Antibody design against a mycobacterial DUF2277 protein

The target is a DUF2277 domain-containing protein from Mycobacterium: MCRNITELRGLEPPATAGEIEAAARQYVHKVSGVTRPSAANAEAFEAAVVQVTEATTQLLAALPARRQPPKTMPPLRRLATT

The starting antibody Fv, numbered sequentially along each chain: VH: QVQLQQSGAELVKPGASVKLSCKASGYTFSNYMIYWVKQRPGQGLEWIGEIYPFNGKTNFNEKFKSKATLTVDKSSSTAYMQLSSLTSEDSAVYYCTRGLYFFYWGQGTLVTVSA VL: DIQMTQSPASLSVSVGETVTITCRASENIYSSLAWYQQKQGKSPQLLVYAASRLADGVPSRFSGSGSGTQYSLKINSLQSEDFGSYYCQHHELMSVTFGGGTKLEIK

Folding the sequences together gives this model.
């Protein structure tokens, strides 16, 4: 269901901008029911992705440091390891 | 319309401090991180640090940790950067940017440190 | 710390040519790479984010590609307004790193 929605706190190296945005984008896809935004829906869809991305970034920046890495790695980190 | 309006050029003496401002408009100020970037004349871009306006939390490039202080005034939607103990190496244009993917940049503030 | 090595440092080309600028990261950055254009006397402007996504309003002659540690910005059919400096950037939580820049000049 949510391949791009994984724990980002405590990653080494730290969560990238792309990983935060990918999680936000998948959330917006899921709750809106929009898989491929039409031209009419694209502005609203992308605005939501930006807002969720920023809220997530601010949350991760505010939380205390985590000593243990996440159990599940984000998709691109899994693909990068053979 | 999102705008980041930076304060005017500064001419300052070595050893002094300067406080630069970045006034935000067109959006909810506390919802976006503010980042600061340095560019010496004819040189590349260097990230200085970032501030979360909601709670004032900051993170810095280690190179600038003792040089720069970042603050915000939420009531005026303004971010500030103070540069201390100025030397000629601090002569540069300083930019503020907003958001994780630097979509919006201020116009820059030129700081010239001259005896 | 992640280091970003950008090449070439400068490039002299004619209008209409195709240009490729590269950026190498010291370790895998998982496609978290952006490209910026800076015209002389102006603020930088975002061109590409997440390695390959064009920012709004950026002409389709710009494209980004790459993965792992190797990334490229390509400009097809260079226009006169494309001359200036280009920077790659990696952004992770609490850390931002820029490449050294590429100055693109008229031949």
């Amino acid at each position: 269901m949510c391949r791009n929605i994984t724990e980002l706190r405590g990653l080494e190296p730290p969560a990238t901008a792309g990983e935060i945005e990918a999680a936000a984008r998948q959330y917006v896809h899921k709750v809106s029911g929009v898989t491929r935004p039409s031209a009419a829906n694209a502005e609203a869809f992308e605005a939501a992705v930006v807002q969720v991305t920023e809220a997530t970034t601010q949350l991760l920046a505010a939380l205390p440091a985590r000593r243990q890495p996440p159990k599940t790695m984000p998709p691109l980190r899994r693909l990068a390891t053979t | 319309q999102v705008q980041l309006q930076q304060s005017g050029a500064e001419l300052v003496k070595p050893g002094a401090s300067v406080k630069l401002s970045c006034k935000a408009s067109g959006y909810t100020f506390s919802n976006y991180m503010i980042y600061w970037v340095k560019q010496r004349p004819g040189q590349g871009l260097e990230w200085i640090g970032e501030i979360y306006p909601f709670n004032g939390k900051t993170n810095f490039n280690e190179k600038f940790k003792s040089k720069a202080t970042l603050t915000v005034d939420k009531s005026s939607s303004t971010a500030y950067m103070q540069l201390s103990s100025l030397t000629s190496e601090d002569s540069a244009v300083y930019y503020c940017t907003r958001g994780l993917y630097f979509f919006y940049w201020g116009q820059g503030t030129l700081v010239t440190v001259s005896a | 710390d992640i280091q970003m090595t950008q090449s070439p440092a400068s490039l002299s080309v004619s209008v209409g040519e195709t240009v490729t600028i590269t950026c190498r990261a010291s370790e895998n950055i998982y496609s978290s790479l952006a490209w910026y254009q800076q015209k002389q006397g102006k603020s930088p402007q975002l061109l590409v984010y997440a390695a390959s996504r064009l920012a709004d309003g950026v002409p389709s002659r710009f494209s980004g590609s790459g993965s792992g540690t190797q990334y490229s910005l390509k400009i097809n059919s260079l226009q006169s307004e494309d001359f200036g400096s280009y920077y790659c950037q990696h952004h992770e939580l609490m850390s931002v790193t820029f490449g050294g820049g590429t100055k693109l000049e008229i031949k």

All structures and effects on binding described here are computer predictions rather than measurements.

1. What happens with heavy-chain Y to F at position 101, plus light-chain N to V at position 28 and L to Y at position 93? The predicted effect is strongly negative. In the starting design, heavy-chain Y101 hydrogen-bonds to the backbone of target A17, light-chain N28 grazes target A80, and light-chain L93 lies against target L60. Losing a hydroxyl at 101 or adding bulk at 93 could matter, but the candidate cannot be placed reliably, so the cause stays open.

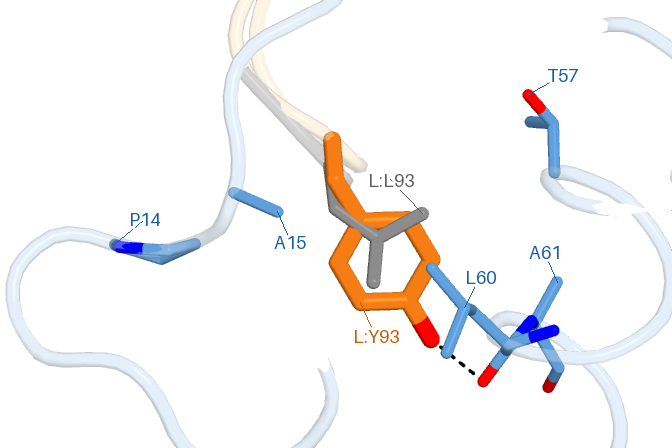
Light-chain L to Y at position 93 near target A15, T57 and L60, with the old side chain gray, the new one orange and target residues blue. The close-ups each come from a single predicted structure, whose polar contacts are dashed; the text goes by what most predictions agree on, which may be fewer bonds.

2. How does the antibody fare with heavy-chain Y to L at position 52, plus light-chain S to D at position 31 and L to I at position 93? The predicted effect is positive, and this candidate becomes the parent sequence. Heavy-chain 52 trades target Q58 for A61 and A62, while light-chain 31 sits more firmly against target L76. Light-chain I93 keeps the backbone hydrogen bond to target A15 and touches P14, T57 and A61 as well as L60. Aliphatic side chains plausibly suit this largely nonpolar patch, though no swap can be credited separately.

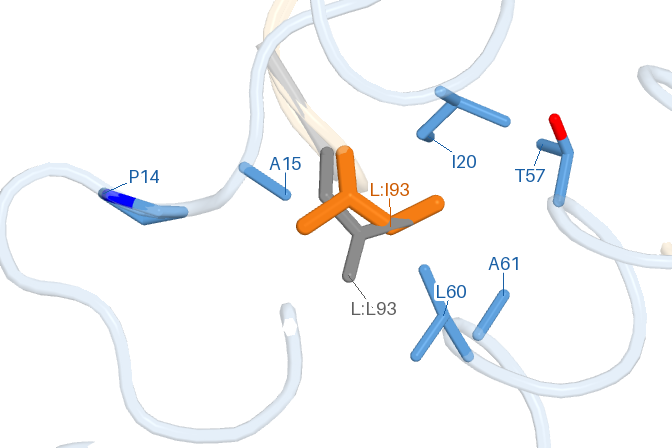
Light-chain L to I at position 93, with target P14, T57, L60 and A61.

3. What does light-chain R to L at position 53 do alone? Its predicted effect is strongly negative. The parent's R53, in CDR-L2, rests against target R25 despite their shared positive charge. Leucine removes that apparent repulsion, yet no dependable complex emerges. Arginine's reach or polarity may matter, but its contacts do not explain so large a loss.

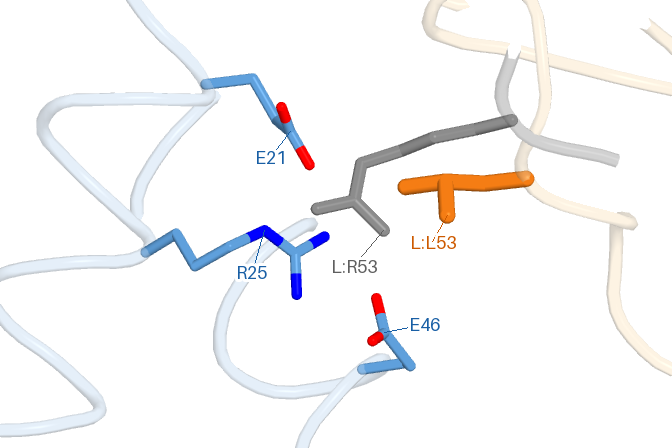
Light-chain R to L at position 53, with target E21, R25 and E46.

4. What follows from heavy-chain Y to R at position 32 and L to Y at position 100, with light-chain E to I at position 92? The predicted effect is negative by a wide margin. In the parent, heavy-chain Y32 leans on target E54, heavy-chain L100 meets A17 and bonds to E54 through its backbone, and light-chain E92 touches P14. A ring at 100 might crowd the space between the target's helices, but the candidate's placement is too uncertain to tell.

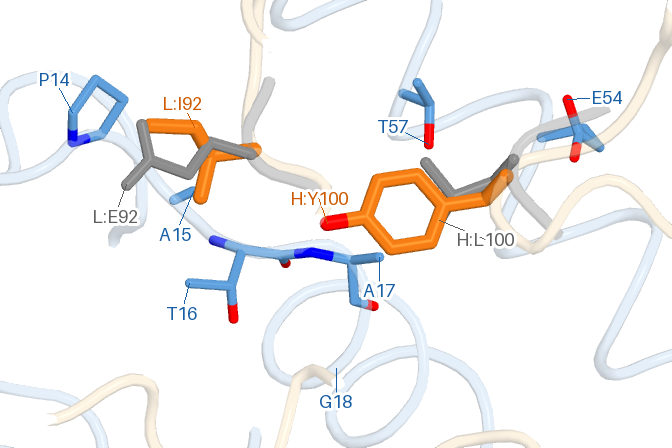
Heavy-chain L to Y at position 100 and light-chain E to I at position 92, laid onto the earlier design's pose near target P14, A17 and E54.

5. What about heavy-chain Y to R at position 32 and Y to T at position 35, with light-chain M to L at position 94? Again the predicted effect is strongly negative. Heavy-chain R32 still touches target E54, but no salt bridge appears there. Heavy-chain 35 and light-chain 94 lose their faint contacts with target T57 and A61. Although light-chain R53 gains a salt bridge to target E21, heavy-chain Y101 loses its bond to A17 and other packing disappears, suggesting a wider loosening.

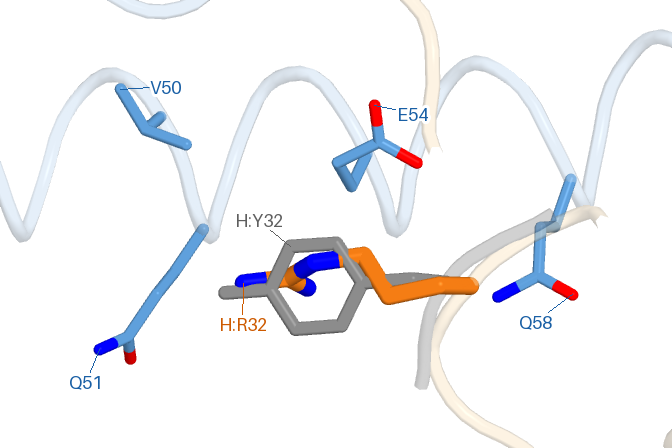
Heavy-chain Y to R at position 32, with target V50, E54 and Q58.

6. How do three heavy-chain swaps fare together: Y to H at position 32, K to D at position 57 and Y to H at position 101? They have a large negative predicted effect, and no reliable arrangement is found. Both tyrosines had contacted the target, at E54 and at A17 and E21, while K57 had donated a hydrogen bond to the backbone of target A61. Aspartate cannot donate that bond, which is one possible cause.

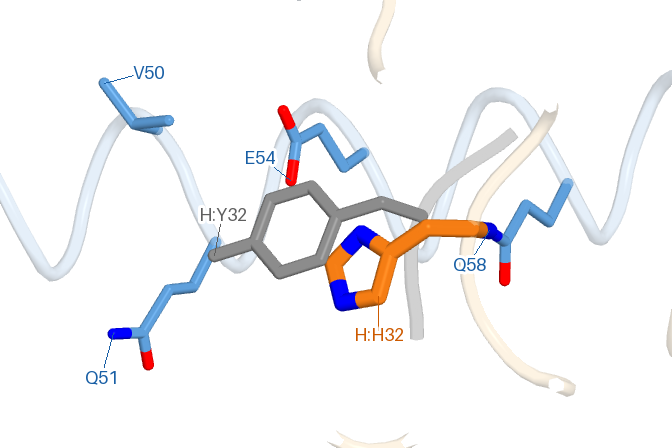
Heavy-chain Y to H at position 32, with target V50, E54 and Q58.

7. What comes of heavy-chain Y to V at position 32, with light-chain N to L at position 28 and H to R at position 91? The predicted effect is sharply negative. Light-chain N28 is peripheral, but H91 nestles against target A17 and shares a backbone hydrogen bond with it. A long arginine may fit poorly there, and valine offers target E54 less surface than heavy-chain Y32 did. Without a trustworthy complex, both remain guesses.

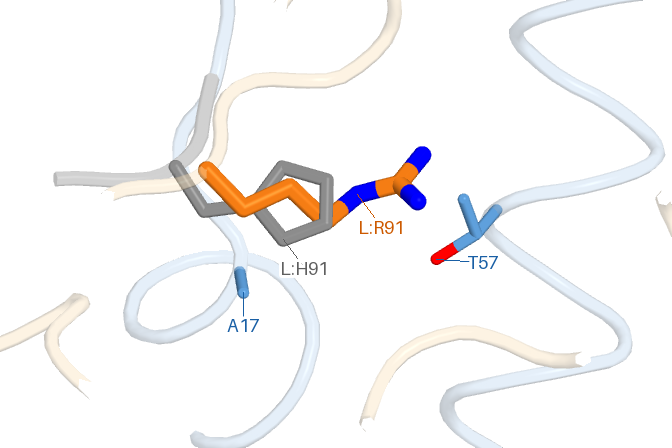
Light-chain H to R at position 91, with target A17 and T57.

8. Does light-chain E to D at position 92 matter? The predicted effect is neutral, so the parent sequence stays. The shorter acid keeps contact with target P14 and adds T16, while small gains and losses elsewhere appear to cancel. Glutamate's extra length seems unnecessary beside this target loop.

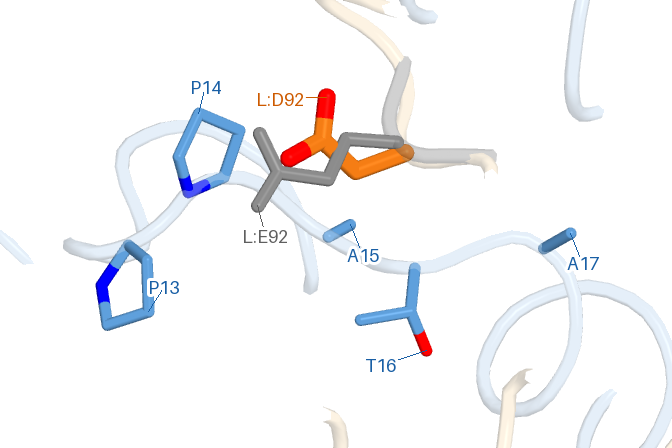
Light-chain E to D at position 92, beside target P13 through A17.

9. What results from heavy-chain Y to I at position 35 and G to R at position 99, with light-chain S to T at position 32? The predicted effect is heavily negative, with no credible placement. The parent's heavy-chain Y35 and G99 only brush target T57 and E54, whereas light-chain S32 hydrogen-bonds to the backbone of A17 and G18. Two swaps add bulk close to the target, so crowding is a plausible cause.

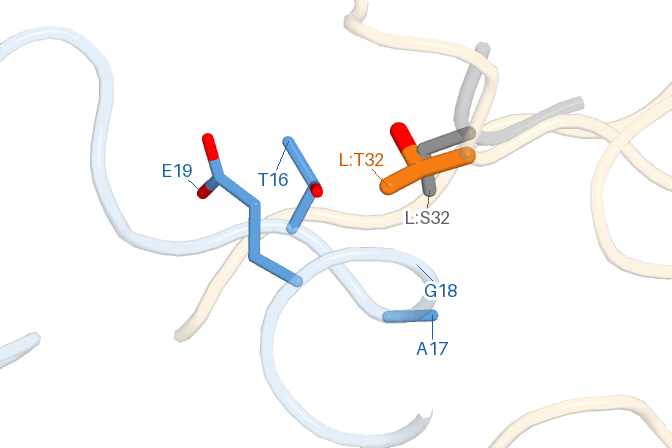
Light-chain S to T at position 32, laid onto the earlier design's pose beside target T16 through E19.

10. What does heavy-chain Y to R at position 101 do by itself? The predicted effect is positive, making this the new parent sequence. This CDR-H3 position gives up its hydrogen bond to target A17 and its packing against A17 and E21, and forms a salt bridge with E21 instead. That pairing apparently outweighs both the losses and the nearby positive charge of target R25. The phenylalanine and histidine tried earlier offer no comparable charge.

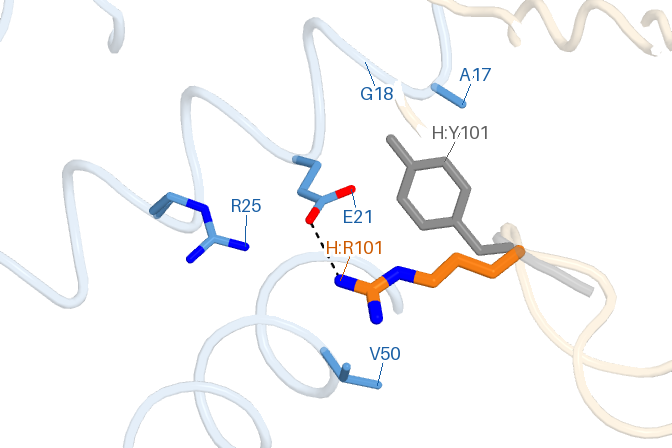
Heavy-chain Y to R at position 101, with target A17, E21 and R25.

11. How about heavy-chain Y to T at position 32 and G to S at position 99, with light-chain D to E at position 31? Here the predicted effect is negative. Heavy-chain T32 still meets target E54, heavy-chain S99 only skims it as glycine did, and light-chain E31 still touches target L76. These unchanged partners do not explain the decline.

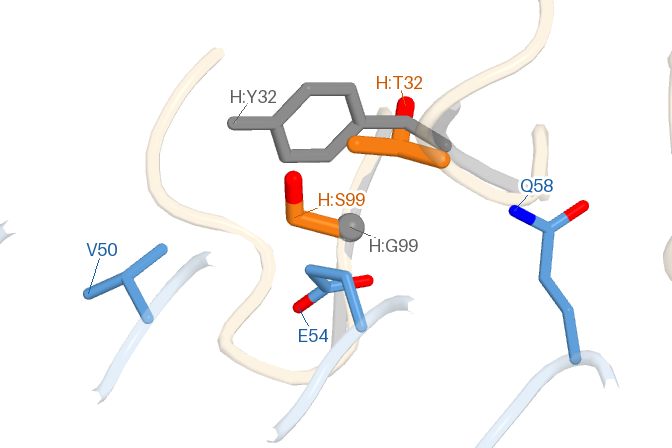
Heavy-chain Y to T at position 32 and G to S at position 99, with target V50, E54 and Q58.

12. What is the result of heavy-chain T to A at position 58? The predicted effect is negligible, and the swap is not kept. Neither side chain makes lasting contact with the target from this CDR-H2 position, which probably explains the indifference.

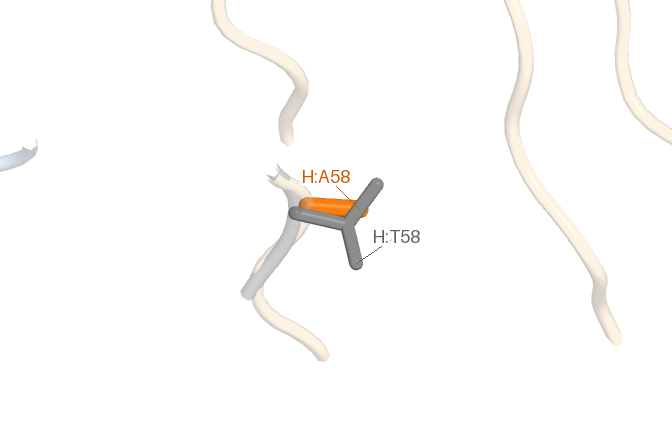
Heavy-chain T to A at position 58, with no target residue near enough to draw.

13. What happens with heavy-chain N to Y at position 31, plus light-chain Y to D at position 49 and R to K at position 53? The predicted effect is strongly negative, and the complex becomes uncertain. Heavy-chain N31 had bonded to target Q58 through its backbone, and light-chain R53 had touched target R25. Light-chain Y49, a framework residue, had rested against target E21, where an aspartate could be repelled. The swaps' separate contributions are unknown.

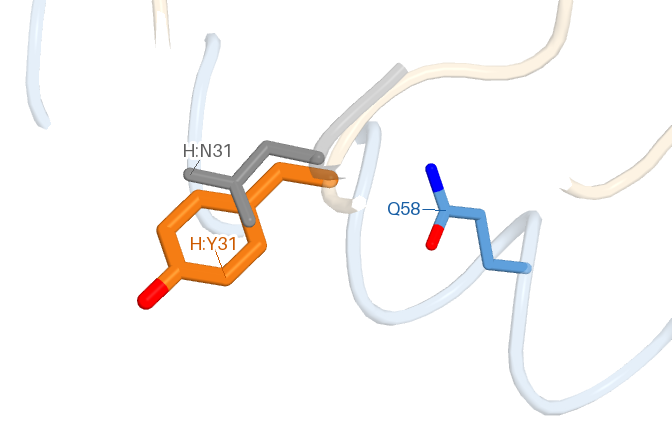
Heavy-chain N to Y at position 31, with target Q58.

14. What follows from heavy-chain F to K at position 103, with light-chain S to G at position 32 and E to S at position 92? The predicted effect is positive, and all three enter the parent sequence. Heavy-chain 103 stays off the target, and light-chain 92 touches it only lightly. Light-chain G32 gives up serine's hydrogen bonds to target A17 and G18, and light-chain I93 loses some packing. However, heavy-chain L100 gains target I20 and T53, and light-chain Y30 gains a backbone hydrogen bond to T16. Smaller side chains may let the antibody settle differently, though no swap is isolated.

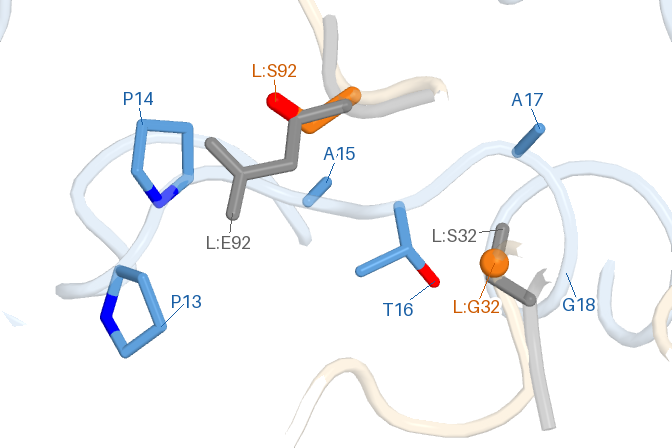
Light-chain E to S at position 92 and S to G at position 32, beside target P13 through G18.

15. What does heavy-chain K to T at position 57 do? It has a negative predicted effect. Lysine hydrogen-bonds to the backbone of target A61 and A62 at a helix end, whereas threonine merely grazes A61. Heavy-chain L100 also loses target I20 and T53. A long, positive donor probably suits the exposed carbonyls there, which would fit the earlier aspartate candidate too.

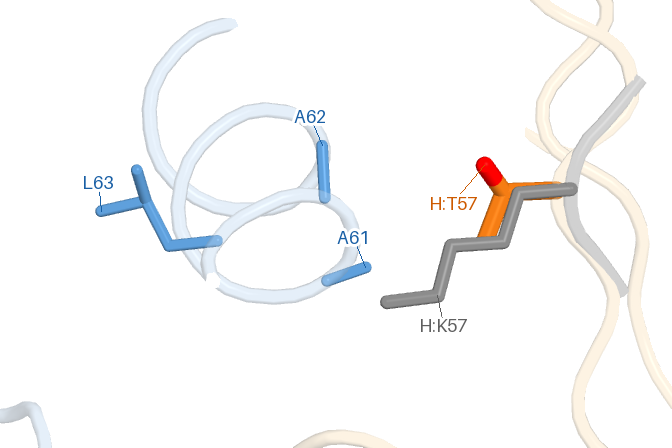
Heavy-chain K to T at position 57, with target A61, A62 and L63.

The best design is candidate 14, which combines the swaps of candidates 2, 10 and 14 and is predicted to bind far better than the start: VH: QVQLQQSGAELVKPGASVKLSCKASGYTFSNYMIYWVKQRPGQGLEWIGEILPFNGKTNFNEKFKSKATLTVDKSSSTAYMQLSSLTSEDSAVYYCTRGLRFKYWGQGTLVTVSA VL: DIQMTQSPASLSVSVGETVTITCRASENIYDGLAWYQQKQGKSPQLLVYAASRLADGVPSRFSGSGSGTQYSLKINSLQSEDFGSYYCQHHSIMSVTFGGGTKLEIK

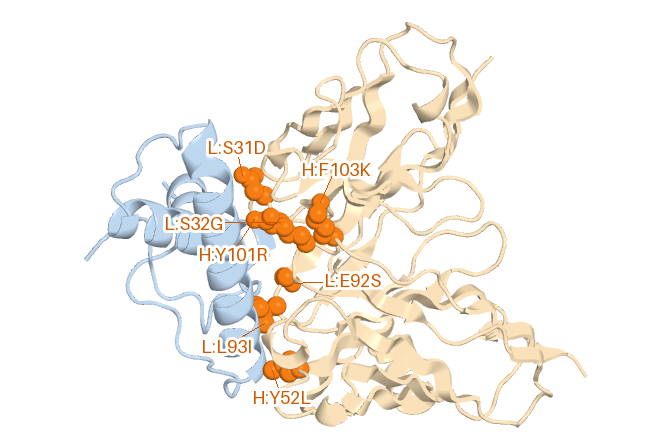
The final complex, with the target pale blue, the antibody pale orange and side chains that differ from the start as orange spheres.

For this target, the predictions favor long, positive side chains at heavy-chain 101, pairing with target E21, and at heavy-chain 57, reaching the backbone of A61 and A62. They also favor keeping light-chain R53 despite neighboring target R25. Single swaps support all three choices.

With less direct evidence, they favor aliphatic residues at heavy-chain 52 and 100 and light-chain 93, against target A17, I20, T53, T57, L60, A61 and A62. Light-chain Y30, H91 and I93 hold target A15 to A17 through backbone hydrogen bonds, and small residues at light-chain 32 and 92 appear to suit that stretch. Tyrosines at heavy-chain 32 and light-chain 49 cover target E54 and E21.

The predictions argue against shortening heavy-chain 57 or placing leucine at light-chain 53. Replacing heavy-chain Y32, or adding bulk at heavy-chain 99 and 100 or light-chain 32, 91 and 93, also looks unfavorable, although those swaps were only tried alongside others.